Changing a nanobody against a DUF6884 domain-containing protein

The most distinctive residue at this site is a tyrosine on a target loop, close to a helix that carries several acidic side chains. The target is a DUF6884 domain-containing protein from Ahniella affigens, and the binder is a 120-residue nanobody. All structures and binding outcomes here come from computer prediction, with nothing measured at the bench.

Target sequence: MHHGFPPAKDGQGPIASRKHADGDSVSVRGSIDGILPATVRPPVAQPASFQRTESNMTKIALVSCAKSQHTQPIAAKDLYTSALFRASRRFAERFADDWYILSAAYGLLHPDQVVAPYERPLNTLTRSERQTWVDEMIEQSRATLPLASEVIVLASTHYAEGLVTWLTERGHNVILPLGTLRIGQRIQWLRQQAQPNQDQ

Starting nanobody: EVQLAESGGGLVEPGGSLRLSCAASGRNFSRYNLGWGRQAPGKQRELVATIMPLGGTAYVDSVKGRFTISRDNAKNTVYLQMNSLKPEDTAVYYCNAWLNKPREPPYESWGQGTQVTVSS

Structure prediction before any mutation:
Amino acid sequence: MHHGFPPAKDGQGPIASRKHADGDSVSVRGSIDGILPATVRPPVAQPASFQRTESNMTKIALVSCAKSQHTQPIAAKDLYTSALFRASRRFAERFADDWYILSAAYGLLHPDQVVAPYERPLNTLTRSERQTWVDEMIEQSRATLPLASEVIVLASTHYAEGLVTWLTERGHNVILPLGTLRIGQRIQWLRQQAQPNQDQ
Amino acid sequence: EVQLAESGGGLVEPGGSLRLSCAASGRNFSRYNLGWGRQAPGKQRELVATIMPLGGTAYVDSVKGRFTISRDNAKNTVYLQMNSLKPEDTAVYYCNAWLNKPREPPYESWGQGTQVTVSS
Repeated sequence: MHHGFPPAKDGQGPIASRKHADGDSVSVRGSIDGILPATVRPPVAQPASFQRTESNMTKIALVSCAKSQHTQPIAAKDLYTSALFRASRRFAERFADDWYILSAAYGLLHPDQVVAPYERPLNTLTRSERQTWVDEMIEQSRATLPLASEVIVLASTHYAEGLVTWLTERGHNVILPLGTLRIGQRIQWLRQQAQPNQDQ
Repeated sequence: EVQLAESGGGLVEPGGSLRLSCAASGRNFSRYNLGWGRQAPGKQRELVATIMPLGGTAYVDSVKGRFTISRDNAKNTVYLQMNSLKPEDTAVYYCNAWLNKPREPPYESWGQGTQVTVSS
């Protein structure tokens, strides 16, 4: 059972808003247990390979949507066509038990759900609209994600900070493996994780 | 589970307006993601507007600025206000609802559709 709604669930959580590593931001920092490189400080060096936990926890990946999209309705996992999204998908499929897409239009989106292309760039939202979107992701995550799961977040921390704070307060072990890597470095790192023995 | 019934379709001249309504029956309306899709002759159905439980909206480029989706949770109703209609908007319009389920594909429902024809 998660702790119920924290008093500040509408995006004003107990942890100050911090820059995210996705796209140019640094990681969220705080007293949050289990978040690998959860600091808002300058990034630490990214490990050469993703460190799998030996935990029996269910592993869930959350993957940002992308602006680049297939032109016809299709399963959500195939809708988003950017190199970053495709690399994130392969990582999620290899390292998580289940994964979901954080969709600007469809909310917390199951990868097999058939959806249509759309246009709603997250970077054009006002502060209020962005907060509402974060609250949407929290509400749908509360209903969907198992308690005590490990959550791997492959999303811009700028847009995901409130969700990460909430997940941590709910008791999830939150992992931000991309840290402060720039977009090209994120793609390369993700591809390297899929290569060694499986994604040929 | 939710059942959806559309109304408000019809014939309209180019530049005109229509408002579609979709009445939902069943439980948990306020938890659903809602949308409007359309299907033109010979084409696949495409979702053109969506609205999430807390009011976030999104639109495909071809209708952005002309169509507005809204919801009234007290009336279990979702609306599509369509302005500046064009002949290419001619289609059957369908109401859609979906809800995530833990570790399963989401529940999804579609209405029966309402015809919109934009013609001089």

Numbering runs sequentially along each chain, without an antibody scheme. The tyrosine is target Y106, and at the start it touches binder L47 in the framework, T50 in CDR2 and W98 in CDR3. Binder residues 54 to 56 make backbone hydrogen bonds to target E136 on the helix. Each design is built on the best one so far, the incumbent, and compared with it.

With N33G in CDR1, the modelled interface improves. Binder N33 hydrogen-bonds to target Q140, whereas glycine has no lasting contact. The nanobody repositions: its T50 loses touch with target Y106, but its Q44 meets target Q72, and its L47 gains contact with target Y118 and a backbone hydrogen bond to P117. Removing the side chain may allow a fit worth more than the lost bond. This design becomes the incumbent.

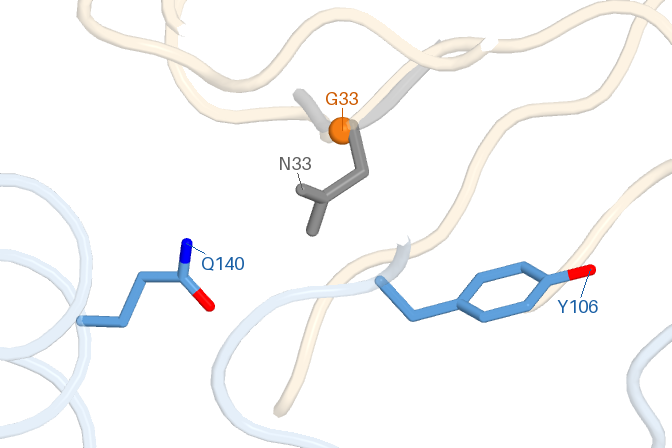
N33G near target Y106 and Q140, with the old side chain in gray, the new one in orange and target residues in blue. Throughout, dashed lines are the polar contacts of just the one model drawn; the description keeps to bonds found in a majority of the models.

The CDR2 pair M52T+Y59Q is predicted to destabilize the complex severely. Like the methionine, T52 rests against target E136, and it adds a hydrogen bond there. Binder Y59 only grazes target R120, and glutamine holds no contact. The binder moves and gives up the Q44 and L47 contacts it had just gained, which may outweigh the new bond. Either change could be responsible, and neither is kept.

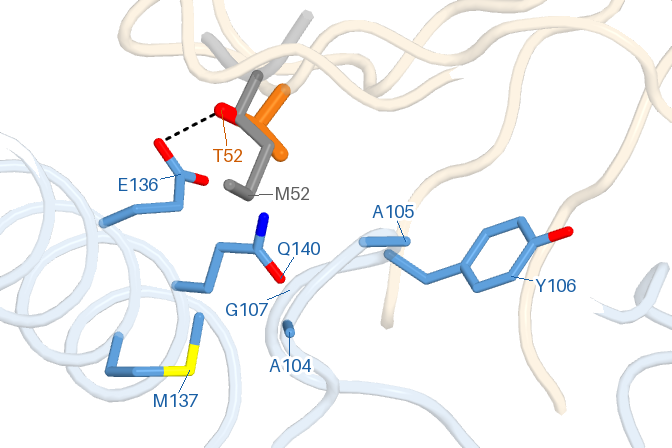
M52T with target Y106, G107, E136 and M137.

Y59L+W98F leaves the nanobody much less likely to bind, by the model. In CDR3, W98 lies against target Y106 and Q113 and hydrogen-bonds to the Y106 backbone. Phenylalanine lacks the indole NH needed for that bond, and its smaller ring hardly reaches either residue. Binder L59 also loses the faint contact with target R120. The missing tryptophan is the more obvious explanation, though the pair cannot prove it.

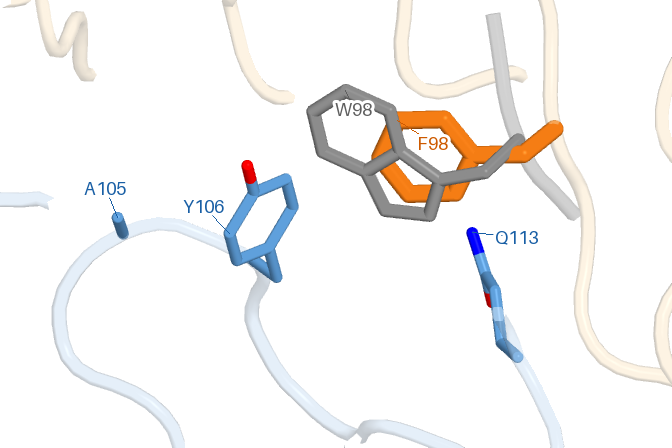
W98F beside target A105, Y106 and Q113.

The modelled interface deteriorates sharply with P53F+N96M. Binder P53 in CDR2 only skims target E136 and Q140, and binder N96 in CDR3 only skims Y106. The model cannot place the variant reliably, so there are no new contacts to read. Both replacements are larger and might crowd the interface or reshape their loops, but the light original contacts do not explain the drop.

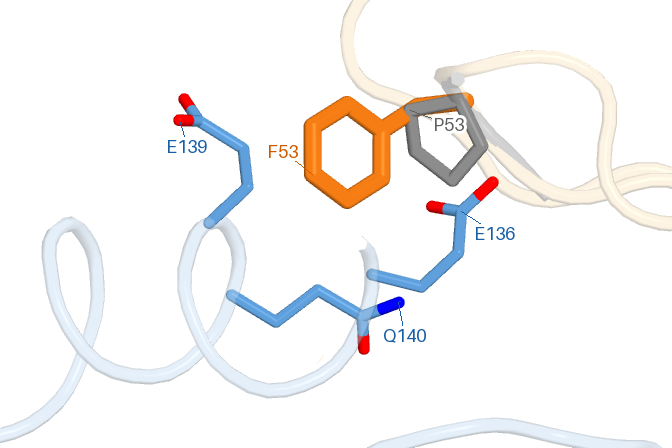
P53F near target E136, E139 and Q140, with the variant laid onto the earlier design's pose.

A58S+P106I also makes binding far less likely in the model. Binder A58 in CDR2 sits against target A105, and binder P106 in CDR3 nestles against target H110 and Q113. The variant has no dependable placement. Serine makes a small nonpolar contact more polar, while isoleucine removes a ring that restrains the backbone, and either could matter.

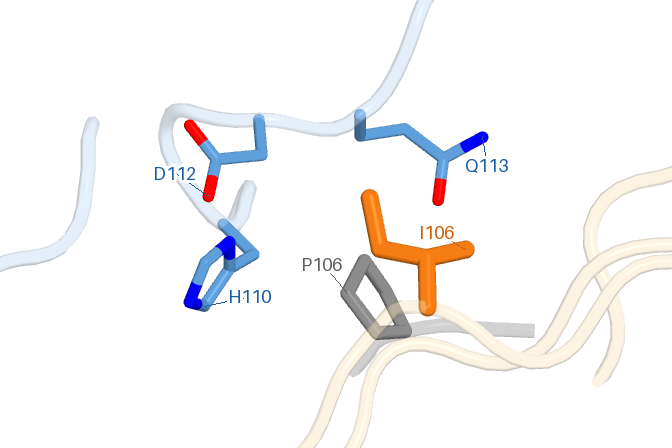
P106I with target H110, D112 and Q113.

M52L+E108D is predicted to stabilize the complex. Binder L52 keeps the methionine's contact with target E136 and adds one with Y106, so a branched hydrophobic side chain now spans helix and loop. At binder position 108 in CDR3, aspartate brushes target Q113 and V114 just as glutamate does. Leucine therefore looks like the source of the gain, although it is not tested alone. Both changes enter the incumbent.

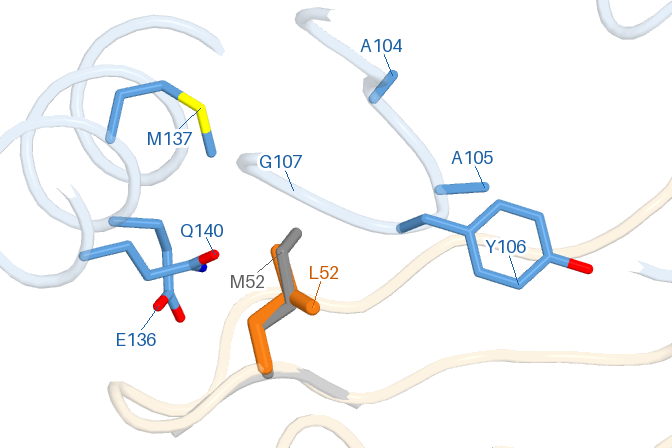
M52L among target A105, Y106, G107, E136 and M137.

With L52N alone, the modelled interface deteriorates badly. The leucine's contacts with target Y106 and E136 give way to a complex the model cannot settle on. Asparagine is close to leucine in size and branching but is polar, which suggests that this spot needs a nonpolar surface.

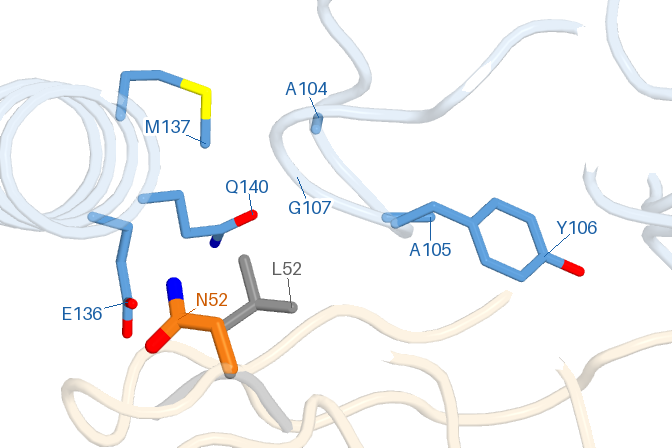
L52N near target Y106, G107 and E136, with the variant laid onto the earlier design's pose.

L52F is likewise predicted to be strongly destabilizing. The ring touches target A105 and Y106 but loses E136. As the nanobody shifts, its L47 leaves target Y118, and its T50 and A58 stop resting against A105. Hydrophobicity alone is apparently not enough, and the ring is probably too bulky for the space leucine fills. L52 stays.

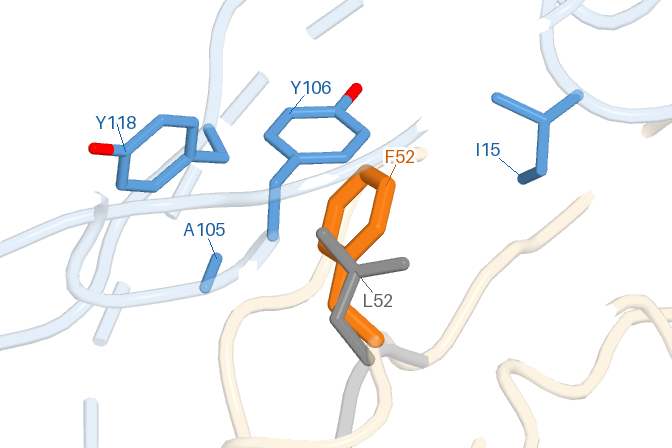
L52F with target I15, A105, Y106 and Y118, with the old binder laid onto the new pose.

G56Y+D108K is less likely to bind, by the model. Binder G56 in CDR2 offers only a backbone hydrogen bond to target E136. Tyrosine keeps it, lies against target L125, T132, W133 and E136, and hydrogen-bonds to R120 and the A104 backbone. Binder K108 goes from aspartate's light touch to a hydrogen bond with the target V114 backbone. However, the binder moves, its T50 loses contact with target A105, and its W98 loses both the bond to target Y106 and the contact with Q113. Those losses may cost more than the additions earn, and the incumbent stands.

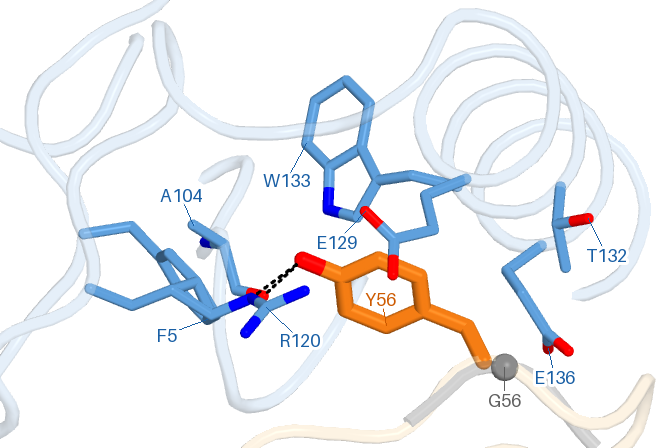
G56Y with target A104, R120, T132, W133 and E136.

G56E+P102F is predicted to destabilize the complex by a wide margin. Binder E56 keeps the backbone bond to target E136, leans against that residue and forms a salt bridge with R120. In CDR3, P102 only grazes target A143 and T144, while phenylalanine reaches target I60, D98 and P146. The nanobody is displaced, and its L47 loses target Y118 while its T50 loses both its hydrogen bond and its close fit to A105. An acid beside E136 may be unwelcome, or the new ring may pull the binder out of position.

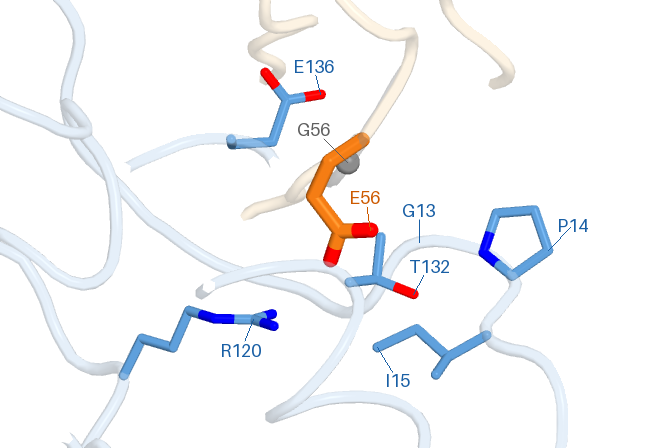
G56E with target P14, I15, R120, T132 and E136.

On its own, L54E in CDR2 makes the modelled interface much worse. Binder L54 lies across target D135, E136 and E139, with a backbone hydrogen bond to E136. With glutamate, the model finds no convincing arrangement. Leucine can cover the carbon portions of these acidic side chains, whereas another negative charge is probably repelled.

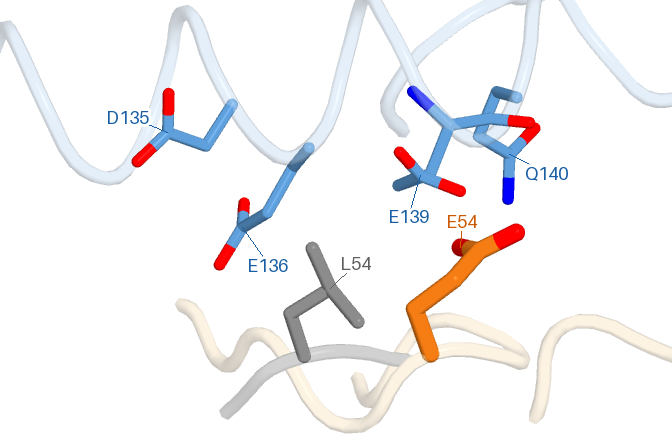
L54E facing target D135, E136, E139 and Q140.

The single change P106L leaves the design far less likely to bind, by the model. Binder P106 fits against target H110 and Q113, but leucine only brushes Q113. In the altered placement, binder R103 gains a salt bridge with target D98, while binder A58 loses target A105 and binder N100 loses target T144. Proline's compact ring or its hold on CDR3 seems important, which would also fit the earlier design containing isoleucine here.

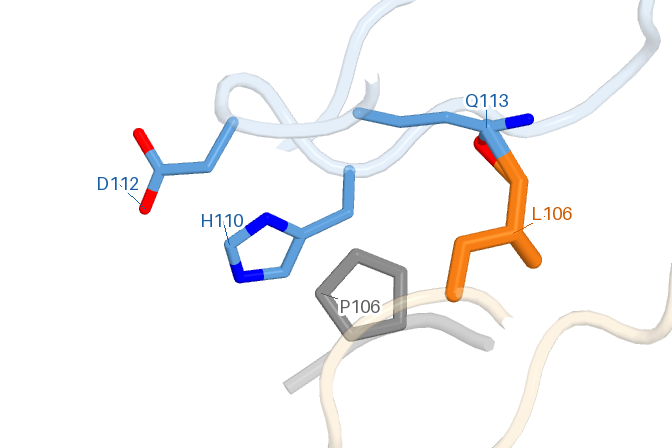
P106L beside target H110, D112 and Q113.

With G56R+A58N, the modelled interface improves. Binder R56 retains the glycine's backbone bond to target E136, stretches along L125, W133 and E136, and hydrogen-bonds to T132 and the E129 backbone. Binder N58 touches target A105, as alanine does. The binder adjusts, so its T50 trades side-chain contact with target A105 for Y106, its P53 settles on Q140 and its P102 on T144, while its L47 and V60 leave Y118. A long, flexible, positive side chain plausibly suits this acidic helix, and unlike the tyrosine design, this one preserves binder W98's contacts. The gain belongs to the pair, and both are carried forward.

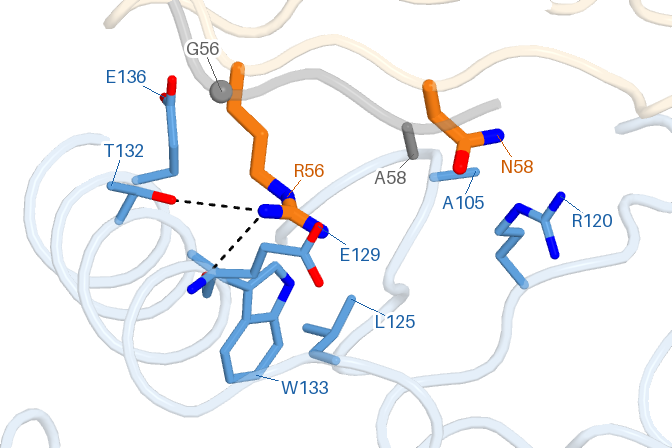
G56R+A58N with target A105, L125, E129, T132, W133 and E136.

P53R+P106K is predicted to destabilize the complex heavily. It replaces the binder proline against target Q140 and the one against target H110 and Q113, and the model no longer yields a trustworthy complex. Both loops may lose their shape, and the added positive charge does not rescue the design.

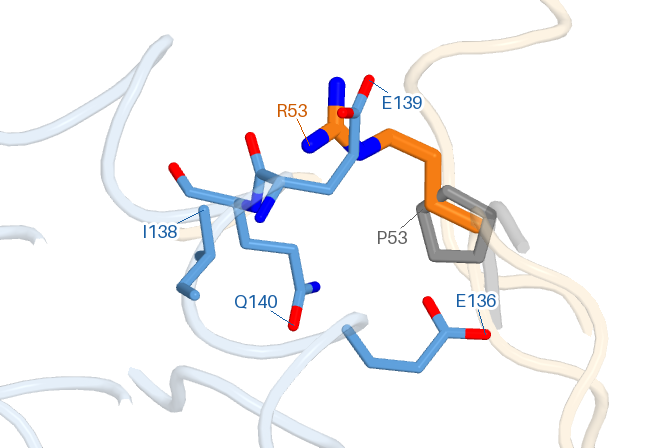
P53R near target E136, E139 and Q140, with the variant laid onto the earlier design's pose.

With P53S alone, the modelled interface deteriorates steeply. The proline's contact with target Q140 gives way to an uncertain placement. Serine is small, so crowding is an unlikely cause. Together with the phenylalanine and arginine designs, this suggests that proline shapes the CDR2 turn that presents its backbone to target E136.

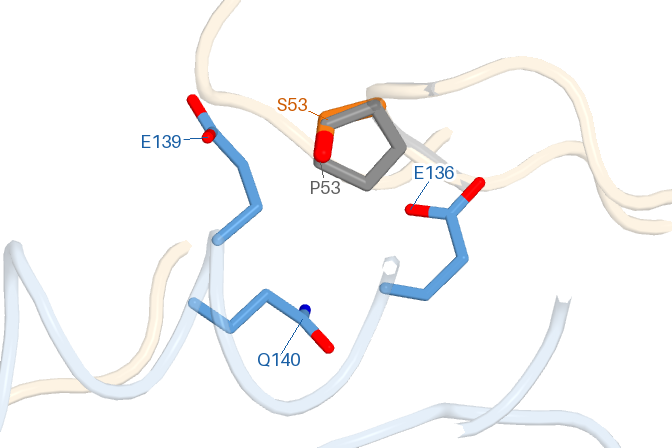
P53S near target E136, E139 and Q140, with the variant laid onto the earlier design's pose.

The best design overall is N33G+M52L+G56R+A58N+E108D. It is far more likely to bind than the start, by the model, and its interface is predicted with confidence.

Final nanobody: EVQLAESGGGLVEPGGSLRLSCAASGRNFSRYGLGWGRQAPGKQRELVATILPLGRTNYVDSVKGRFTISRDNAKNTVYLQMNSLKPEDTAVYYCNAWLNKPREPPYDSWGQGTQVTVSS

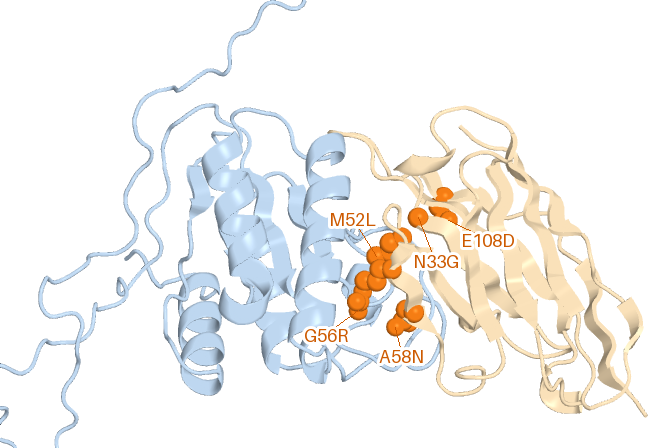
The whole final complex, with the target in pale blue, the binder in pale orange and side chains that differ from the start as orange spheres.

The predictions favor a binder that holds target Y106 and E136 together. Around Y106, that means binder L47, T50 bonding to the target A105 backbone, and a tryptophan at 98 bonding to the Y106 backbone. Between loop and helix, binder position 52 does best with a medium-sized aliphatic side chain, leucine. Along the helix, the favored arrangement is a nonpolar L54, backbone bonds from binder residues 54 to 56 to target E136, and arginine at 56, supported only in combination with N58. Glycine is preferred to asparagine at binder 33, and proline at binder 53 and 106.

The model disfavors asparagine or phenylalanine at binder 52, an acid at 54, and every tested replacement of those two prolines. Be wary, too, of new hydrogen bonds or salt bridges that come at the price of the grip on target A105 and Y106.